Interviewer: What surface of the target does the binder cover?

Designer: The target is an EthD domain-containing protein from Alphaproteobacteria, and the binder, a nanobody, lies across a helical stretch and a neighbouring strand. The structures are modelled, so every effect on binding is a prediction rather than a measurement.

Interviewer: The target sequence is: MPAAFFIVRATVTDPAKRAAFDAWYSREHVPDAVKSFGATRAWRYWSLTEPSLHHAMYQFPDQDALDRAMSGPHLDRLIADFNRDWPDETRTREMLVLAEEFVP

The starting nanobody is: QVQLVESGGGLVQAGGSLRLSCGASGTIFSIDTAGWYRQASGKQRELVASIFLSGSTNYADSVKGRFTISRDNAKNTVYLQMNSLKPEDTAVYYCKALVRLRDDSPFYWGQGTQVTVSS

The predicted pose of the binder on its target:
């Protein structure tokens, strides 16, 4: 079964907020999300071409596991937690199924 | 302000059928991942069926073979065809979807539609 992924991209327009956002996401939000979703791995990124843009990416063993996480009660709570602490920061979302992994 | 709106609920005899629809009450680009959930009185809300933009689907065991989730991407509408209805299917049915807007892709819940199956 191919792996599946959930990606959340947040825009932190005010540069003065980025250090606090970075620390909050690392200390609190990713660990909670990984545990709550049952994700197998997670990554965080700051974009090199758009400095305001932060990515969080969560890996799941398959599409069924992703579906269960997105359908569960924890997603709404995690969104509410984000909105409480970061009311001005918008987000876009993407869901992916692994088509190919190439290992040279 | 965008809101998901369910329709097609009502009172039906056991063994009957209903078709639920879910659409948006405002301007959107598209509906991505969507699902139907239900909550019976005194119980937790549960997933009934989900569908991705690709058309891939998933169903709760209790509805497999009786319910079919589908989508019409041109109309930005998601459907739940419910056949062979049983009294235990009585619940408020909710649509939840990832909605793509110009600068945002929020998850929205609908307000729910009542389905009552009489014996």
């Amino acid at each position: 079964m191919p792996a599946a992924f959930f990606i959340v991209r947040a825009t932190v327009t005010d540069p003065a907020k980025r250090a606090a956002f970075d620390a909050w996401y690392s200390r609190e939000h990713v660990p909670d999300a990984v545990k709550s979703f049952g994700a197998t791995r997670a990554w965080r990124y700051w974009s090199l071409t758009e400095p305001s843009l932060h990515h969080a990416m969560y890996q799941f063993p398959d599409q069924d596991a992703l579906d269960r996480a997105m359908s569960g009660p924890h997603l709404d709570r995690l969104i509410a937690d984000f909105n409480r602490d970061w009311p001005d920061e918008t987000r876009t979302r993407e869901m992916l199924v692994l088509a190919e992994e190439f290992v040279p | 302000q965008v809101q998901l709106v369910e329709s097609g609920g009502g009172l039906v005899q056991a063994g009957g059928s209903l078709r639920l629809s879910c659409g948006a009450s405002g301007t959107i680009f598209s509906i991505d991942t969507a699902g139907w959930y239900r909550q019976a009185s005194g119980k937790q809300r549960e997933l009934v069926a989900s569908i991705f933009l690709s058309g891939s689907t998933n169903y709760a065991d209790s509805v497999k073979g009786r319910f079919t989730i589908s989508r019409d991407n041109a109309k930005n509408t998601v459907y739940l065809q419910m056949n062979s209805l049983k009294p235990e299917d009585t619940a408020v049915y909710y649509c939840k979807a990832l909605v793509r807007l110009r600068d945002d892709s929020p998850f929205y819940w609908g307000q729910g539609t009542q389905v009552t199956v009489s014996s």

What holds them together?

Designer: Numbering each chain sequentially, without an antibody scheme, Ser105 in the binder's CDR3 loop hydrogen-bonds along the strand at target Arg91 and Arg93. Binder Leu98 and Phe107 rest against that Arg93, and Phe52 in CDR2 covers target Gln63, Asp67 and Met95. Each round mutates the template, meaning the best binder so far.

Interviewer: How do Ser50Arg and Leu98Gln alter the way the binder recognises the target?

Designer: Predicted recognition worsens sharply. Ser50 only grazes target Asp67, while Leu98 leans on target Arg93. The variant has no reliable placement, so its contacts offer no explanation, and the template stays.

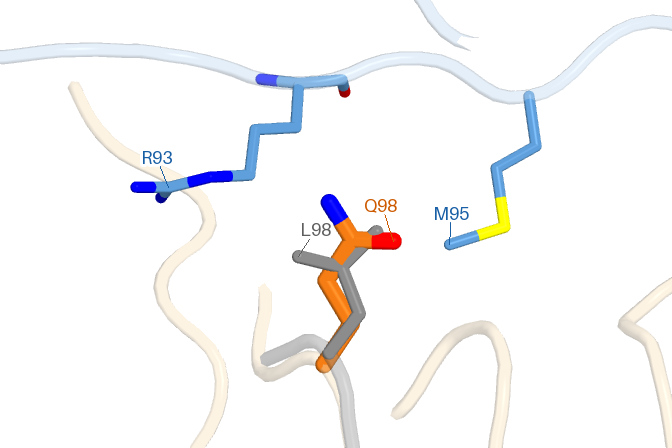
Leu98Gln overlaid on the template's pose near target Arg93 and Met95, with the old side chain gray, the new one orange and target residues blue. These views use one predicted model apiece and draw its polar contacts as dashes; the description keeps to bonds found in a majority of the models.

Interviewer: With Leu98Asn and Pro106Ser, is binding tightened or loosened?

Designer: Loosened, by the look of the prediction. Both original residues meet target Arg93, the proline only faintly, and the new pose is uncertain. Losing leucine's nonpolar surface or proline's rigidity could matter.

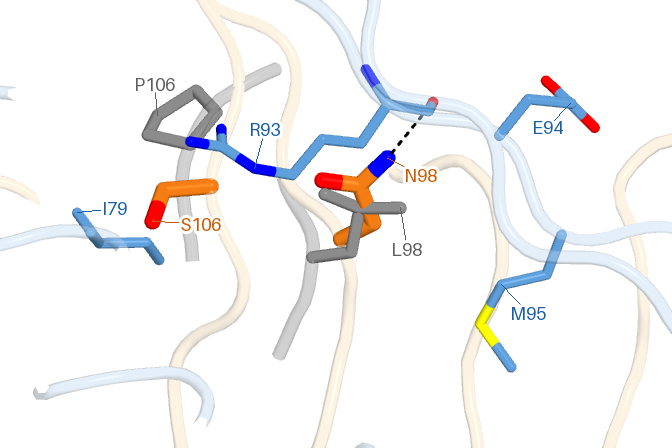
Leu98Asn and Pro106Ser near target Ile79, Arg93 and Met95.

Interviewer: Which way do Ser50Pro and Asn58Asp shift affinity?

Designer: Downward, as predicted affinity drops. Both original residues skim target Asp67, and Asn58 also brushes target Asp64. No dependable pose emerges, though aspartate might be repelled there and proline might distort the binder's backbone.

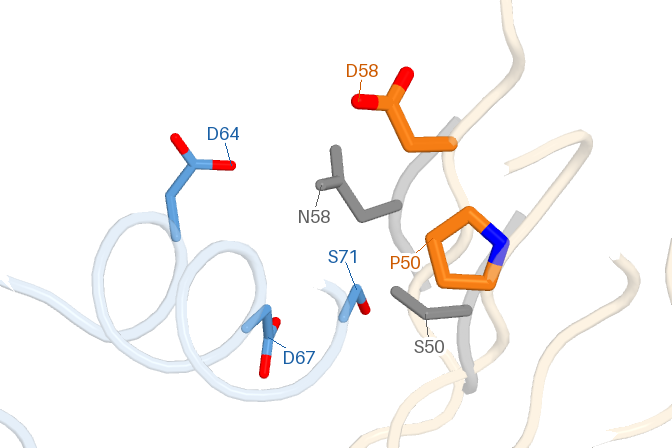
Ser50Pro and Asn58Asp near target Asp64, Asp67 and Ser71.

Interviewer: Tighter or looser binding after Phe52Tyr?

Designer: Tighter in the model, and this becomes the template. The ring still lies against target Asp67 and Met95 and now hydrogen-bonds to that aspartate, so the added hydroxyl plausibly helps. Elsewhere, binder Ser56 gains a hydrogen bond to target Gln63, while binder Tyr37 loses one to target Ser71.

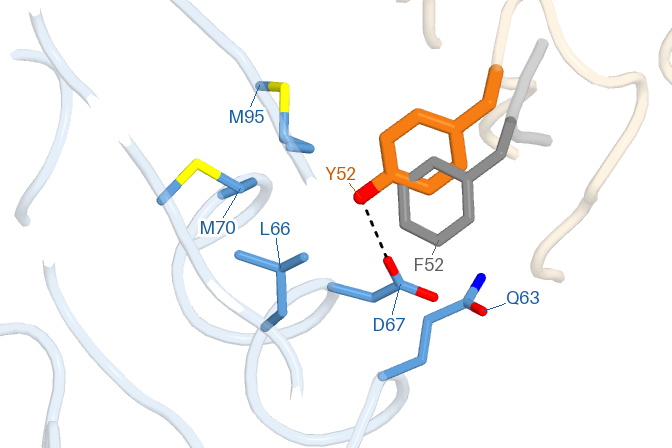
Phe52Tyr among target Gln63, Asp67 and Met95.

Interviewer: What do Asp104Arg and Ser105Phe do to recognition?

Designer: It is predicted to become much worse. Asp104 and Ser105 both hydrogen-bond to the backbone of target Arg91. The variant cannot be placed with confidence, but a reversed charge and a bulky ring may disrupt this close fit along the strand.

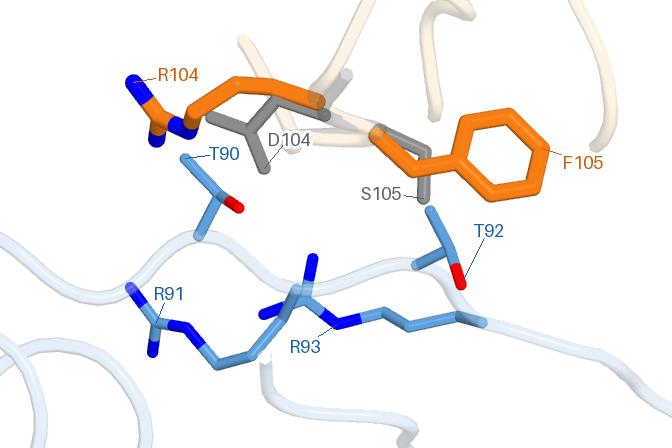
Asp104Arg and Ser105Phe overlaid on the template's pose beside target Thr90 to Arg93.

Interviewer: Do Ser56Tyr and Pro106Gln tighten or loosen binding?

Designer: They loosen modelled binding. Tyr56 trades serine's hydrogen bond to target Gln63 for packing there and a bond to target Asp64, while Gln106 hardly reaches the strand. Binder Asp103 also loses its backbone hydrogen bond to target Thr90, so the losses may outweigh the gains.

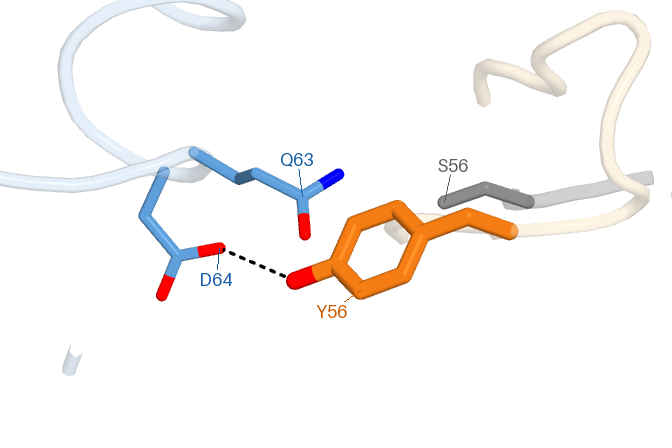
Ser56Tyr beside target Gln63 and Asp64.

Interviewer: Where does affinity go with Leu98Asp and Asp104Gln?

Designer: Steeply downward, the prediction says. In the template, Leu98 lies against target Arg93 and Met95, and Asp104 against target Thr90. The new contacts are uncertain, but burying a charge in leucine's place could be costly.

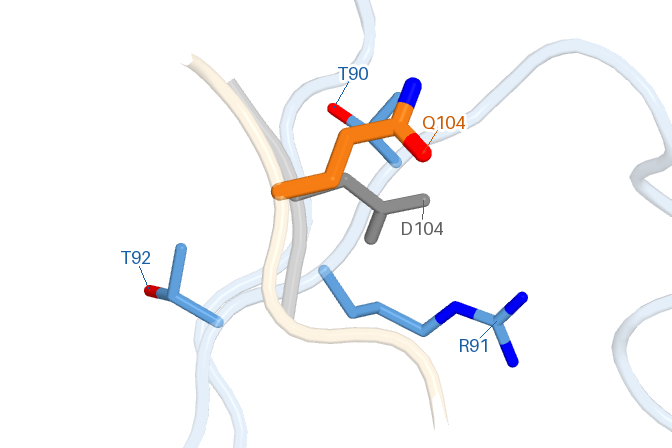
Asp104Gln overlaid on the template's pose near target Thr90, Arg91 and Thr92.

Interviewer: Tighter or looser after Leu98Lys and Pro106Ala?

Designer: Far looser, as computed, with no trustworthy pose. Lysine would bring a positive charge to where leucine meets target Arg93, which Pro106 only brushes. Every polar replacement suggests that position 98 prefers a hydrophobic side chain, although each comes with a second mutation.

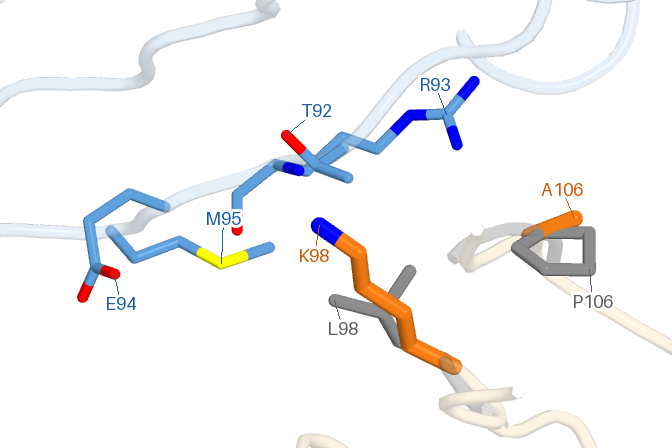
Leu98Lys and Pro106Ala overlaid on the template's pose near target Arg93 and Met95.

Interviewer: How does recognition respond to Tyr52Thr and Ser105Ala?

Designer: It worsens greatly in the prediction. The mutations remove the ring and hydroxyl that meet target Asp67, along with serine's hydroxyl beside the target strand. Either loss could contribute, but there is no credible new pose to inspect.

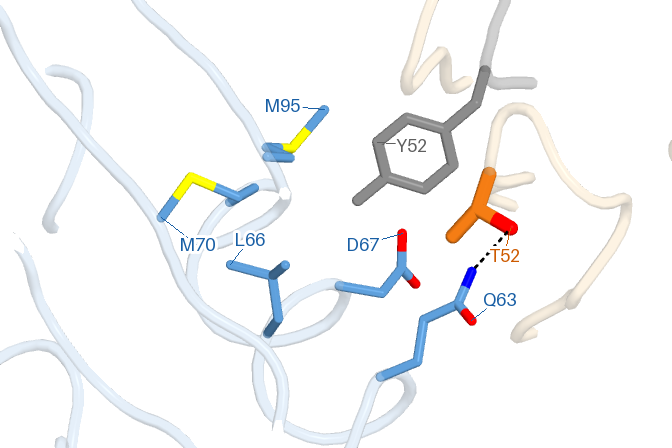
Tyr52Thr among target Gln63, Asp67 and Met95.

Interviewer: With Asn58Arg and Asp104Glu, is binding tightened or loosened?

Designer: Tightened, going by the model, and both enter the template. Where Asn58 scarcely reaches target Asp67, Arg58 rests against it and forms a salt bridge with target Asp64. Glu104 stays on target Thr90 but loses the hydrogen bond to target Arg91. Charge pairing is the likelier benefit, though it is not isolated.

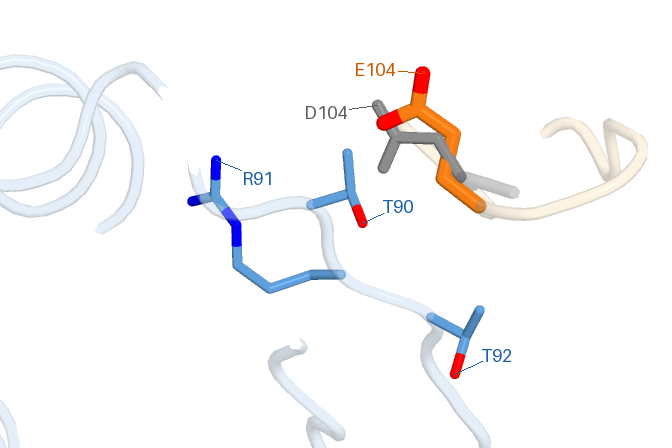
Asp104Glu beside target Thr90, Arg91 and Thr92.

Interviewer: In which direction do Arg58Lys and Asp103Glu move affinity?

Designer: Expected affinity falls. Lys58 keeps the salt bridge to target Asp64, and either residue at binder position 103 just skims target Thr90 and Thr92. Binder Trp109 loses its packing against target Asp76, but otherwise the contacts explain little.

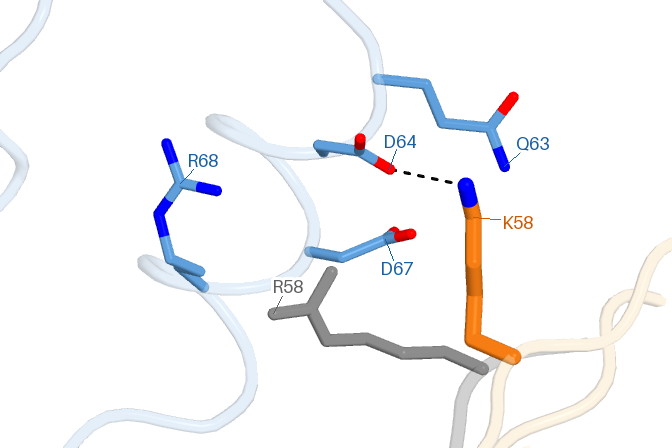
Arg58Lys near target Asp64 and Asp67.

Interviewer: Tighter or looser with Glu104Asp and Ser105Gln?

Designer: Predicted binding is tighter, and the template takes both. The restored Asp104 regains its bond to the backbone of target Arg91. Gln105 retains serine's hydrogen bonds to the strand and adds packing against target Thr92 and Arg93. The pair seems to seat the loop more fully, while target Met95 gains contact with binder Leu98 and loses it with binder Phe107.

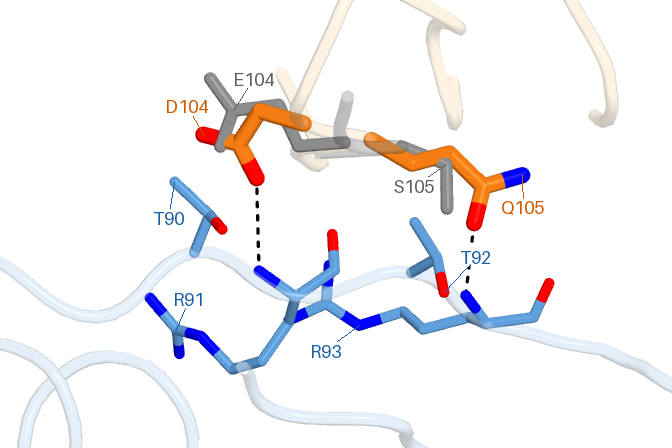
Glu104Asp and Ser105Gln along target Thr90 to Arg93.

Interviewer: How do Pro106Asp and Phe107Thr affect recognition?

Designer: Modelled recognition is far worse. Phe107 nestles against target Leu75, Ile79 and Arg93, whereas threonine merely grazes target Asp76 and Ile79. Asp106, like proline, makes only glancing contact. Lost ring packing may be the main cost, despite new hydrogen bonds elsewhere.

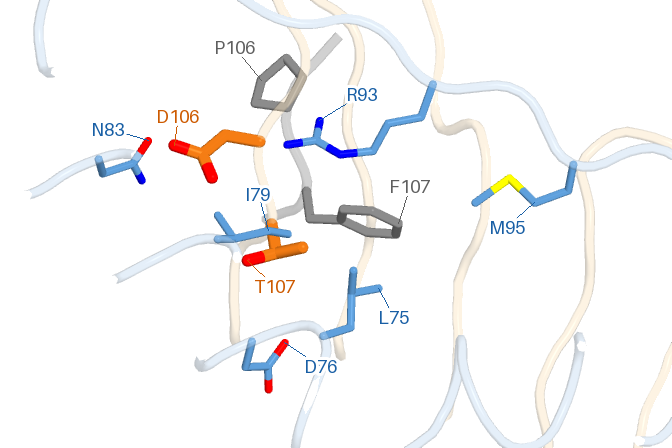
Pro106Asp and Phe107Thr near target Leu75, Ile79 and Arg93.

Interviewer: Is binding tightened or loosened by Arg58Pro and Phe107Ala?

Designer: Greatly loosened, according to the prediction. Proline gives up the salt bridges that Arg58 now makes with both target Asp64 and Asp67, and Ala107 hardly reaches target Leu75. The binder shifts, and its Tyr52 loses the hydrogen bond to target Asp67. Two supports appear to go at once.

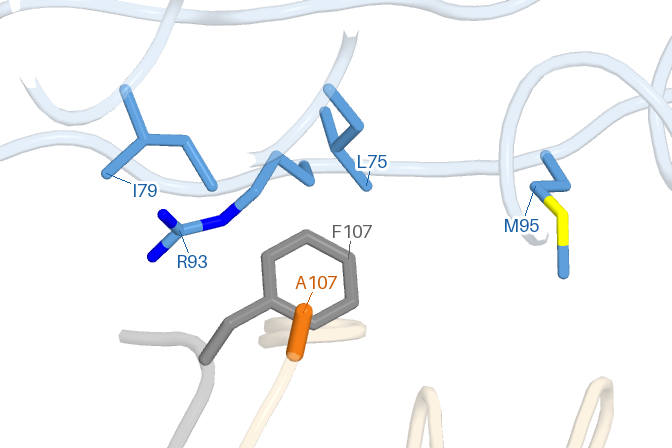
Phe107Ala near target Leu75, Ile79 and Arg93.

Interviewer: Predict the direction in which Tyr52Trp shifts affinity.

Designer: Downward; computed affinity drops. Tryptophan still covers target Met95 but gives up the packing and hydrogen bond at target Asp67, and binder Ser56 loses its bond to target Gln63. A larger ring apparently cannot replace a well-placed hydroxyl.

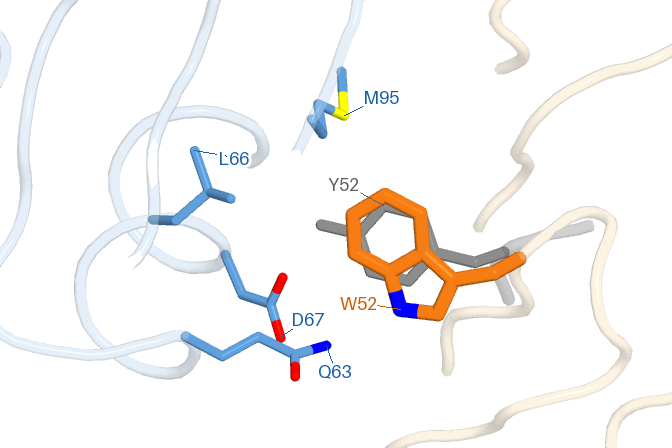
Tyr52Trp among target Gln63, Asp67 and Met95.

Interviewer: Tighter or looser after Tyr52Ile and Phe107Trp?

Designer: Much looser in the model. Trp107 keeps phenylalanine's partners and adds target Met95, but Ile52 makes no lasting contact where tyrosine meets target Asp67 and Met95. Binder Leu47, Ser56 and Leu98 lose contacts too. Removing tyrosine is a plausible cause, though tryptophan's bulk may contribute.

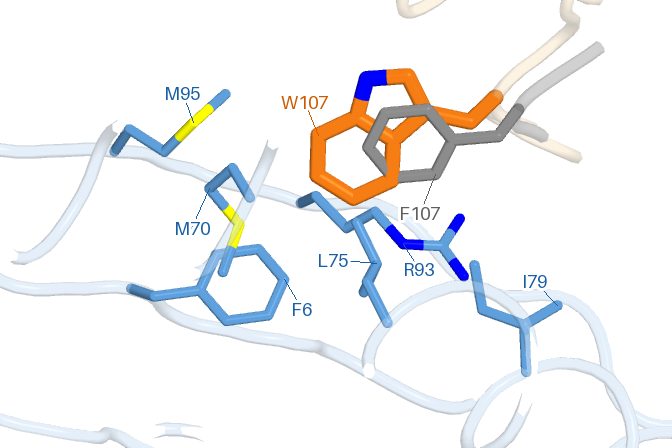
Phe107Trp among target Leu75, Ile79, Arg93 and Met95.

Interviewer: How do Arg100Asn and Pro106Asp change recognition?

Designer: Predicted recognition worsens. Asp106 turns a faint contact with target Arg93 into a salt bridge, while Asn100 loses arginine's light touch on target Thr92. Binder Leu98, Asp103 and Gln105 each give up contact with the strand, which may outweigh the new charge pair.

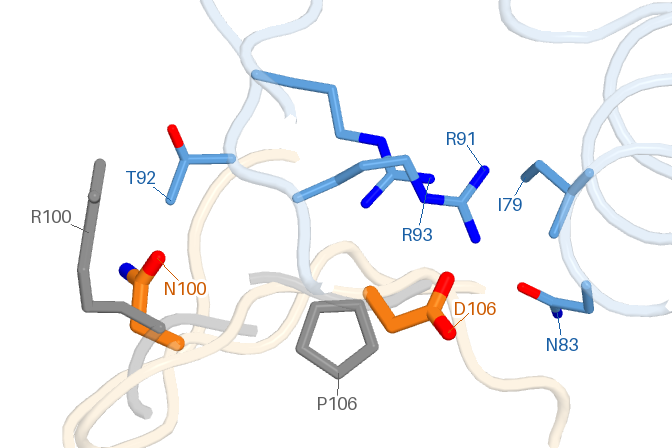
Arg100Asn and Pro106Asp near target Ile79, Thr92 and Arg93.

Interviewer: Which design comes out best overall?

Designer: The template from round twelve, which differs from the start by Phe52Tyr, Asn58Arg and Ser105Gln. It is predicted to bind far better than the starting nanobody, with a confidently modelled interface. Its sequence is: QVQLVESGGGLVQAGGSLRLSCGASGTIFSIDTAGWYRQASGKQRELVASIYLSGSTRYADSVKGRFTISRDNAKNTVYLQMNSLKPEDTAVYYCKALVRLRDDQPFYWGQGTQVTVSS

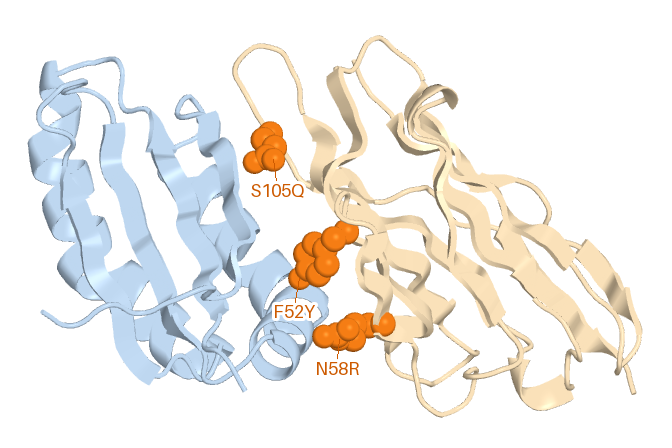
The whole final complex, with the target pale blue, the binder pale orange and the side chains changed from the start as orange spheres.

Interviewer: What does this target want from a binder?

Designer: At the acidic helical patch, the predictions favor tyrosine at binder position 52, reaching target Asp67 and Met95, and arginine at 58, pairing with target Asp64 and Asp67. Along the strand, they favor binder Asp104 and Gln105 for hydrogen bonding and packing, with hydrophobic Leu98 and aromatic Phe107 against target Arg93. Binder Lys96 and Trp109 hold target Asp76, though neither is varied.

They disfavor designs with polar or charged residues at 98, small ones at 107, tryptophan or a nonaromatic residue at 52, and new contacts that cost existing ones. Only position 52 is changed alone, so the other preferences are inferred from paired mutations.